# Reshaping a nanobody against a DUF4031 protein

The target is a DUF4031 domain-containing protein from Methylobacteriaceae, possibly a single domain of it. The site combines a proline-rich N-terminal stretch with a short loop and neighboring helices.

Target sequence: MNISLPRAPAPAIYVDDAIHSWRGRLWAHLFSPDIEALHEFAARLGMRRDWFQQPPKASWPHYDLTESRRSQALRLGAVAADRSTTLEVAWRLQGTLTPAREARLAAYRASLPSISRPAPRPVQFALPGL

Starting nanobody: QVQLVESGGGLVQPGGSLRLSCAASGRNFSNYTMNWVRQPPGKGLEWVSGIYGYSNRTTYADSVEGRFTIIRDNDKKMVYLQMTSLKTEDTAVYYCARTKGYNGELDYEGQGTQVTVSS

The two are predicted to dock like this:
């Protein structure tokens, strides 16, 4: 079949801050609610599949990033995540995003100073009429 | 490698409801974002809705938001599209597709299911 397919909204690939100290270096996480997209993105960063962390070895699915790879990920289109975004996605991936945890995230986000930055929208494509 | 089989289409009056189903085969279903796309008569394919594998996070095209609900069941390897308040412009062949990368490319192999909204 030679029909050109539409694209879905690009799945978000996230990096958090490089604040996790281990062996004298600072580490960040690379993660996504779309695990296969995460694997493809990690491969573009030169990461091996067997570096992927997930239960039971780790508490949630992610890759660990050096500061250098975090910078490269941002240049390739990864989105910087604040802590509330990181927790939300991690808890969704674990299946542990309870109503209490949702309420905590909402309260935290409501306590942040308002700034004139629009929240990123989920990507929605209006396909061109063609 | 993956097979997707759509069903549940039919003829319905404007304002009516339908529920489409997609049975998936293959490994690692839960790792993939799943989507519905549609092809209206005489038009190209357009993306309708998506749902992430391990979460309840869903996305919708503006034209269907508030009327359609995408649902998945990872244990049964099923995706559903609950359609309500149907309009004649919803008439199309509907396809189930998985996202096959971080850039939003879609992968599908099903025959689709016809939805016709007509008085």
């Amino acid at each position: 079949m030679n029909i050109s397919l539409p694209r879905a909204p690009a799945p978000a690939i996230y990096v958090d801050d490089a604040i996790h100290s281990w062996r004298g270096r600072l580490w960040a996480h690379l993660f996504s609610p779309d695990i296969e997209a995460l694997h493809e993105f990690a491969a573009r960063l030169g990461m091996r599949r067997d570096w992927f962390q997930q239960p039971p070895k780790a508490s949630w699915p992610h890759y660990d990033l050096t500061e250098s790879r975090r910078s490269q990920a941002l240049r390739l289109g990864a989105v910087a995540a604040d802590r509330s975004t990181t927790l939300e996605v991690a808890w969704r991936l674990q299946g542990t995003l309870t109503p209490a945890r949702e309420a905590r995230l909402a309260a935290y986000r409501a306590s942040l100073p308002s700034i004139s930055r629009p929240a990123p929208r989920p990507v929605q494509f209006a396909l061109p009429g063609l | 490698q993956v097979q997707l089989v759509e069903s549940g289409g039919g003829l319905v009056q404007p304002g009516g409801s339908l529920r489409l189903s997609c049975a998936a085969s293959g490994r690692n279903f839960s790792n993939y974002t799943m989507n519905w796309v549609r092809q209206p008569p005489g038009k190209g394919l357009e993306w309708v809705s998506g749902i992430y594998g391990y979460s309840n996070r869903t996305t919708y095209a503006d034209s269907v938001e508030g009327r359609f609900t995408i649902i998945r069941d990872n244990d049964k390897k099923m995706v559903y599209l609950q359609m309500t308040s149907l309009k004649t412009e919803d008439t199309a062949v509907y396809y189930c597709a998985r996202t096959k990368g971080y850039n939003g490319e879609l992968d599908y192999e099903g025959q689709g299911t016809q939805v016709t909204v007509s008085s």

All structures and binding changes described here come from computation, and none has been observed experimentally. Residues are numbered sequentially along each chain, without an antibody scheme. Every mutation is made in the nanobody, on the best version so far, called the working design.

## CDR3 and its neighbors

The first design puts alanine in place of Gly101 and tyrosine in place of Gly104. Gly101 grazes target Pro11, Ala37 and Glu40, while Gly104 hydrogen-bonds to target Ala8, backbone to backbone. The predicted loss is large. No reliable binding arrangement emerges. Side chains may not fit here, though the two effects cannot be separated.

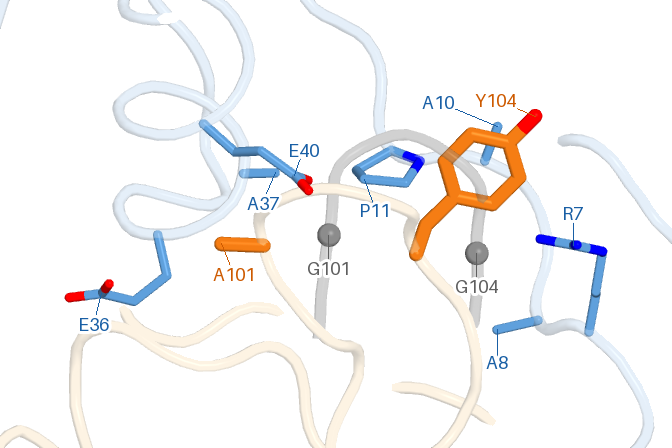
Alanine and tyrosine (orange) in place of Gly101 and Gly104 (gray), overlaid on the earlier pose near target Ala8, Pro11, Ala37 and Glu40 (blue). Only one of the repeated predictions is pictured each time, with dashes for its possible hydrogen bonds; the description keeps to bonds found in a majority of the models.

Next come serine in place of Thr33, which hydrogen-bonds to target Asp34, and threonine in place of Asn103, which hydrogen-bonds to target Arg7. The pair comes out far ahead in the prediction and enters the working design. Both new residues keep those bonds, and binder Arg57 gains one to target Tyr14. The polar groups may simply fit better, but neither mutation can be credited alone.

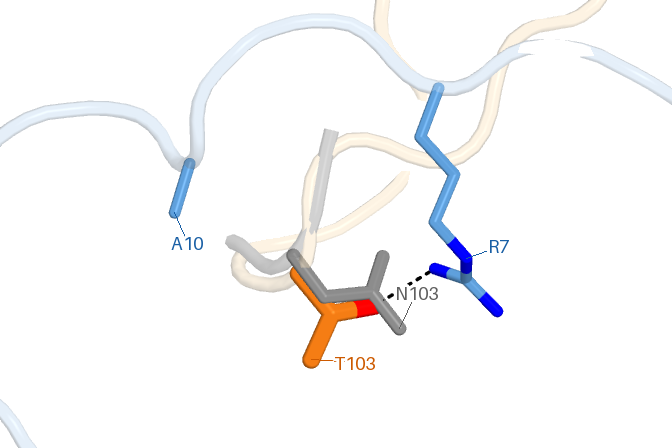
Threonine in place of Asn103, beside target Arg7 and Ala10.

Isoleucine in place of Tyr108 alters a residue that only brushes target Leu5. Predicted binding is essentially unchanged, so tyrosine stays. Isoleucine rests against Leu5 and binder Tyr54 gains a backbone hydrogen bond with target Pro33, a reminder that added contacts need not improve a design.

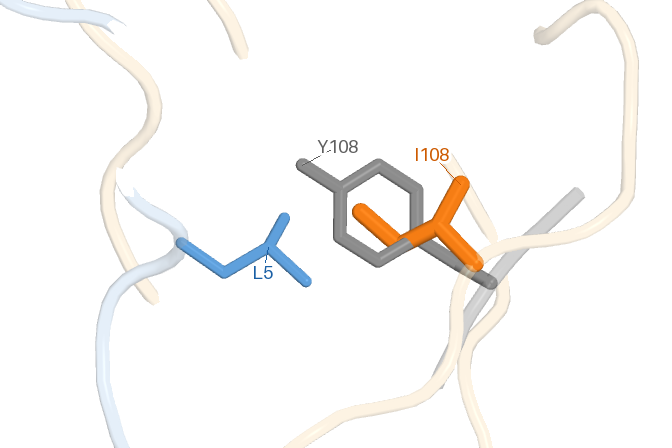
Isoleucine in place of Tyr108, with target Leu5.

## CDR2 and the far end of CDR3

Binder Asn56 makes only glancing contact with target Arg92. With tyrosine in place of Asn56, the nanobody is expected to be a stronger binder, and it becomes the working design. Tyrosine hydrogen-bonds to target Tyr14 and nestles among Tyr14, Pro33, Glu88, Val89 and Arg92. Filling this hollow probably outweighs the neighboring contacts that disappear, including binder Arg57's bond to Tyr14.

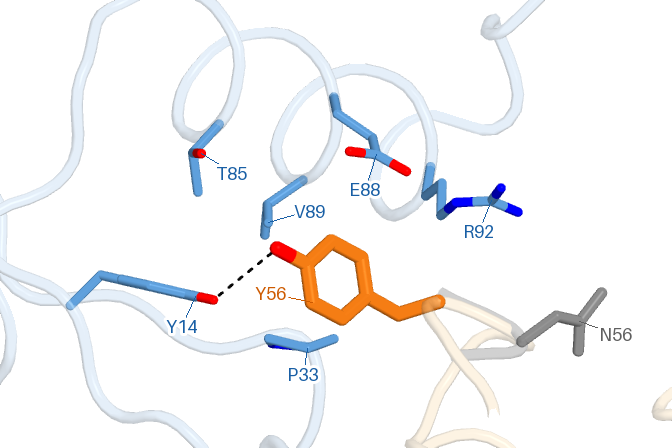
Tyrosine in place of Asn56, among target Tyr14, Pro33, Glu88, Val89 and Arg92.

Arginine in place of Asp107 reverses a charge at a position with no lasting target contact. The predicted effect is strongly negative. Arginine finds no steady partner either, while binder Tyr56 loses its packing against target Pro33, Glu88 and Val89. Local contacts do not explain this; a change in loop shape is one possibility.

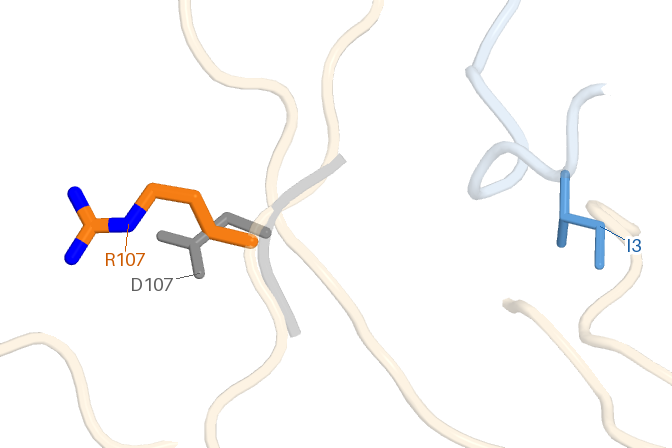
Arginine in place of Asp107, shown with target Ile3.

Binder Arg57 forms a salt bridge with target Glu88 but also lies near the like charge of target Arg109. Glycine in place of Arg57 comes out far behind in the prediction. The bridge disappears, as does binder Asn31's backbone bond to target Ile35. The attraction apparently matters more than the repulsion, and glycine may also loosen the backbone.

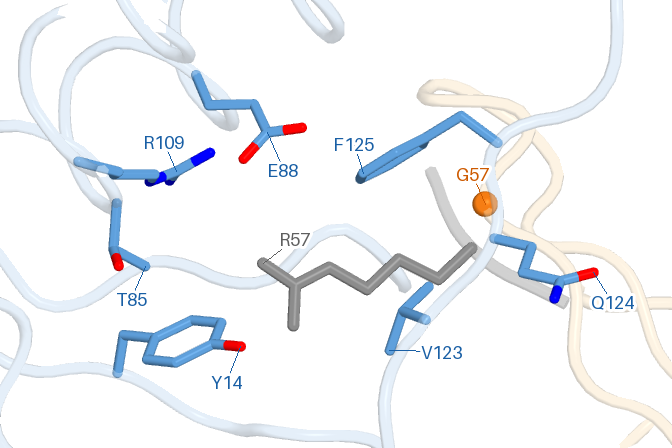
Glycine in place of Arg57, with target Tyr14, Glu88 and Arg109.

Valine in place of Leu106 shortens a side chain that lies across target Pro6, Arg7 and Ala8. A large predicted loss follows. The nanobody can no longer be placed with confidence, perhaps because valine, branching close to the backbone, cannot reproduce leucine's reach and shape.

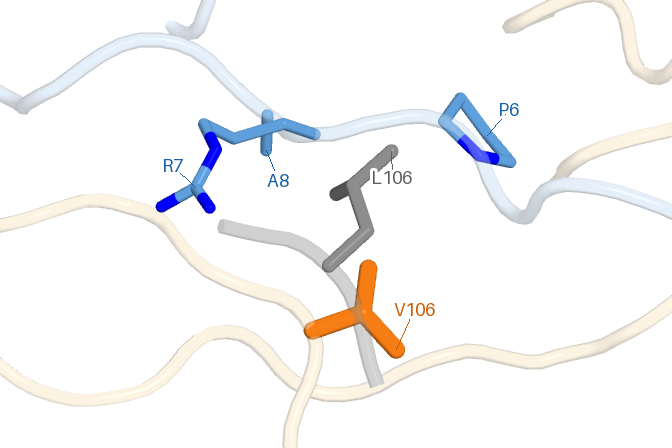
Valine in place of Leu106, beside target Pro6, Arg7 and Ala8.

Another design has isoleucine in place of Tyr54, whose ring leans on target Arg92 and Leu93. It is expected to be a much weaker binder. Isoleucine keeps only Leu93. Although binder Tyr52 and Ser55 gain contacts, Tyr56 loses some packing and Asn31 loses its backbone bond. The broad ring may help seat the whole loop.

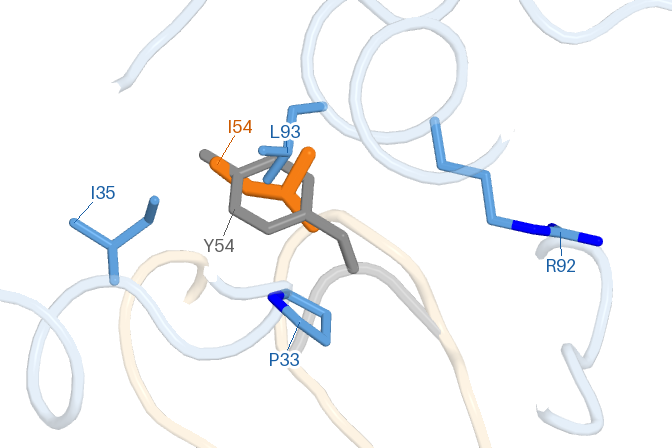
Isoleucine in place of Tyr54, near target Arg92 and Leu93.

## CDR3 along the N-terminal stretch

Threonine in place of Leu106 brings a small polar side chain to the position covering target Pro6 through Ala8. This design falls far behind in the prediction. As with valine, no dependable complex results, suggesting that this stretch favors leucine's particular nonpolar shape.

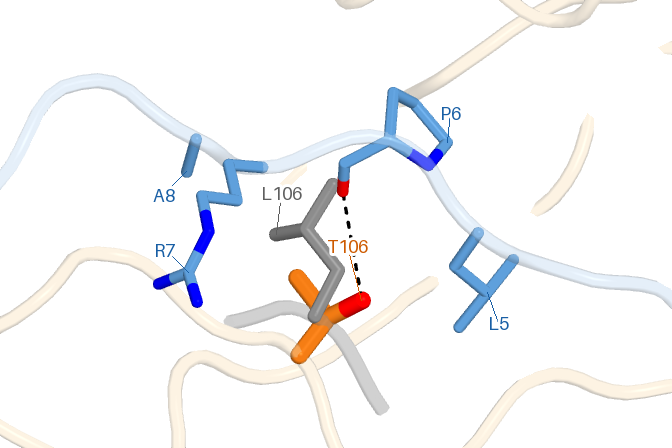
Threonine in place of Leu106, along target Leu5 through Ala8.

In the working design, Tyr108 now rests against target Asn2. Threonine in place of Tyr108 brings a large predicted loss. It touches target Met1 and Leu5, while binder Tyr56 loses contact with target Glu88 and Val89. Since isoleucine is tolerated earlier, the position may need nonpolar bulk more than an aromatic ring.

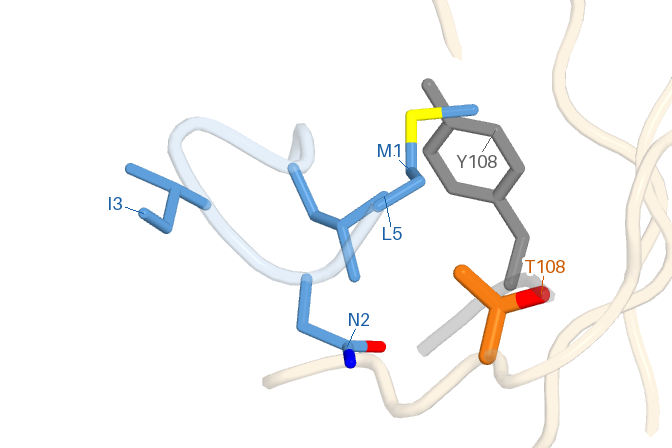
Threonine in place of Tyr108, with target Met1, Asn2 and Leu5.

Tyrosine in place of Gly101 adds a ring where the binder skims target Pro11, Ala37 and Glu40. The predicted effect is sharply negative. The model finds no convincing way to seat this nanobody. Together with the earlier alanine-containing design, this suggests that the loop needs glycine's small size or backbone freedom here.

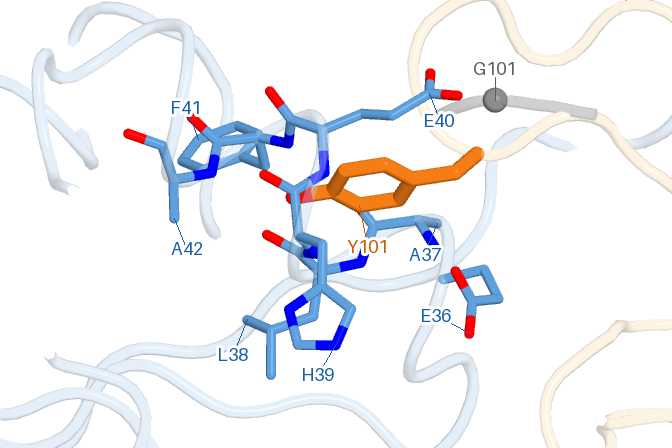
Tyrosine in place of Gly101, overlaid on the earlier pose beside target Ala37, Glu40 and Phe41.

## The helices and the adjoining loop

Binder Ser55 has a backbone hydrogen bond with target Arg92. Alanine in place of Ser55 yields a predicted gain and joins the working design. That bond survives, and binder Tyr52 gains one to the backbone of target Ala10, although binder Arg57 now sits near the like-charged Arg92. The serine hydroxyl seems dispensable, and removing it may let the loop settle better.

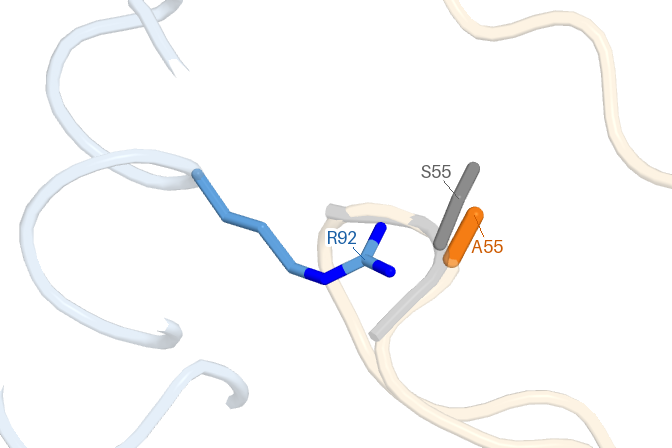
Alanine in place of Ser55, next to target Arg92.

Proline in place of Gly53 is then paired with threonine in place of Tyr102. Gly53 has a backbone hydrogen bond with target Asp34, while Tyr102 lies against target Glu40, Phe41 and Arg44 and hydrogen-bonds to Arg44. The pair comes out far behind in the prediction. Its placement is uncertain. Proline lacks a backbone hydrogen to donate and threonine cannot span a ring's surface, so either could be responsible.

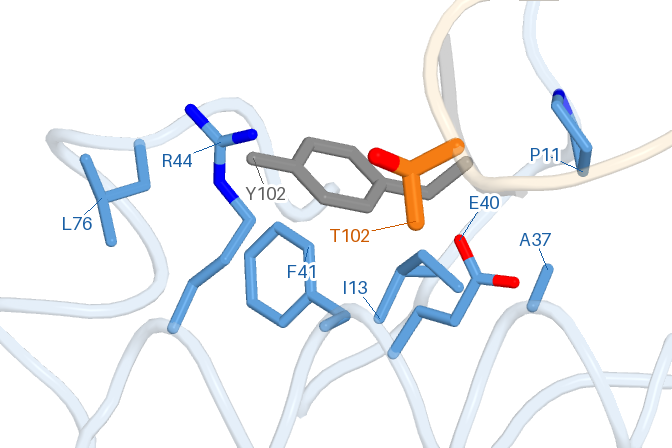
Threonine in place of Tyr102, facing target Glu40, Phe41 and Arg44.

Phenylalanine in place of Tyr102 removes the hydroxyl from a residue bonded to target Arg44, and tryptophan in place of Leu106 enlarges the side chain on target Pro6 and Ala8. Together they give a large predicted loss. Phenylalanine contacts target Ile13, Glu40 and Phe41 but loses Arg44. Tryptophan retains only Pro6, and binder Thr103 loses a hydrogen bond to target Arg7. The missing hydroxyl, the added bulk or both may be at fault.

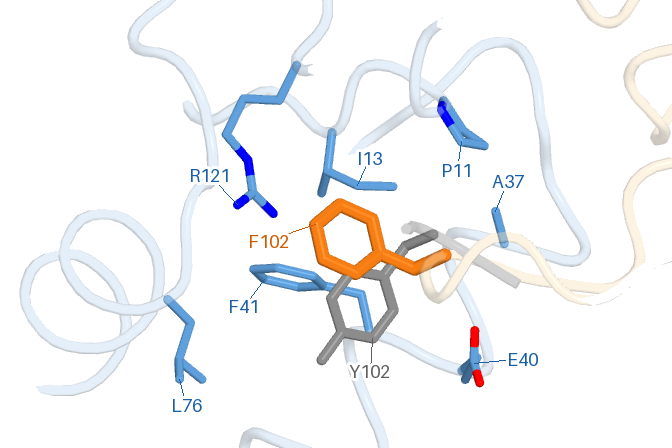
Phenylalanine in place of Tyr102, near target Ile13, Glu40 and Phe41.

Proline in place of Gly53 also appears with glycine in place of Tyr56, changing the residues that bond to target Asp34 and fill the hollow by target Tyr14. This nanobody is expected to be a far weaker binder. Proline touches target Pro33 and Asp34 without the hydrogen bond, Gly56 scarcely reaches target Arg92, and binder Asn31 and Ser33 lose hydrogen bonds. Emptying the hollow probably contributes, though proline's share is unknown.

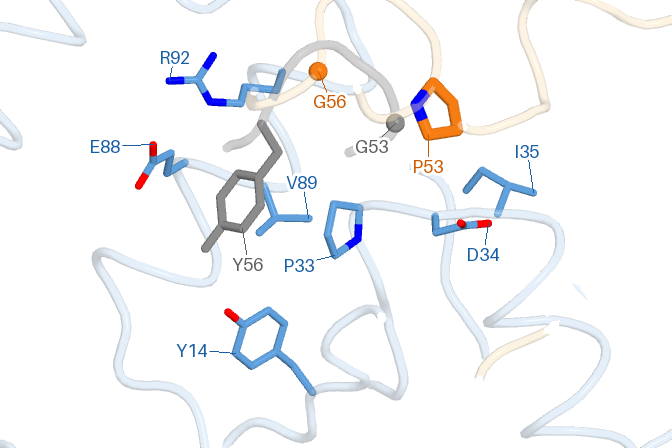
Glycine in place of Tyr56 and proline in place of Gly53, with target Tyr14, Pro33, Asp34 and Arg92.

## The whole interface

The best design carries serine in place of Thr33, alanine in place of Ser55, tyrosine in place of Asn56 and threonine in place of Asn103. It comes out far ahead of the starting nanobody in the prediction, with a confidently modeled interface.

Final sequence: QVQLVESGGGLVQPGGSLRLSCAASGRNFSNYSMNWVRQPPGKGLEWVSGIYGYAYRTTYADSVEGRFTIIRDNDKKMVYLQMTSLKTEDTAVYYCARTKGYTGELDYEGQGTQVTVSS

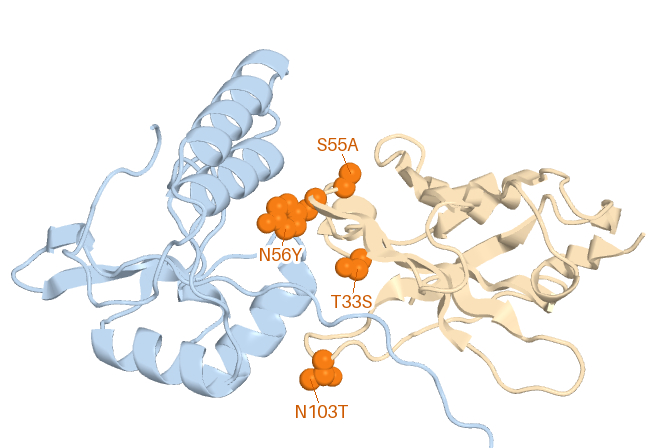
The final complex, with the target pale blue, the binder pale orange and side chains that differ from the start as orange spheres.

In the binder's CDR2, the predictions favor tyrosines at 54 and 56 against the target helix bearing Arg92, a small alanine between them, and arginine at 57 to pair with target Glu88. Small hydroxyl-bearing residues at binder positions 33 and 103 are favored as a pair, bonding to target Asp34 and Arg7.

In CDR3, the predictions favor glycine at 101, leucine at 106 against the target's N-terminal stretch, aspartate over arginine at 107, and a sizable hydrophobic residue at 108. Binder Gly53, Tyr102 and Gly104 also look worth keeping, though they are changed only in pairs. The changes to avoid are adding bulk at the glycines, reshaping Leu106, reversing the charge at 107, and stripping CDR2 of its rings or its salt bridge.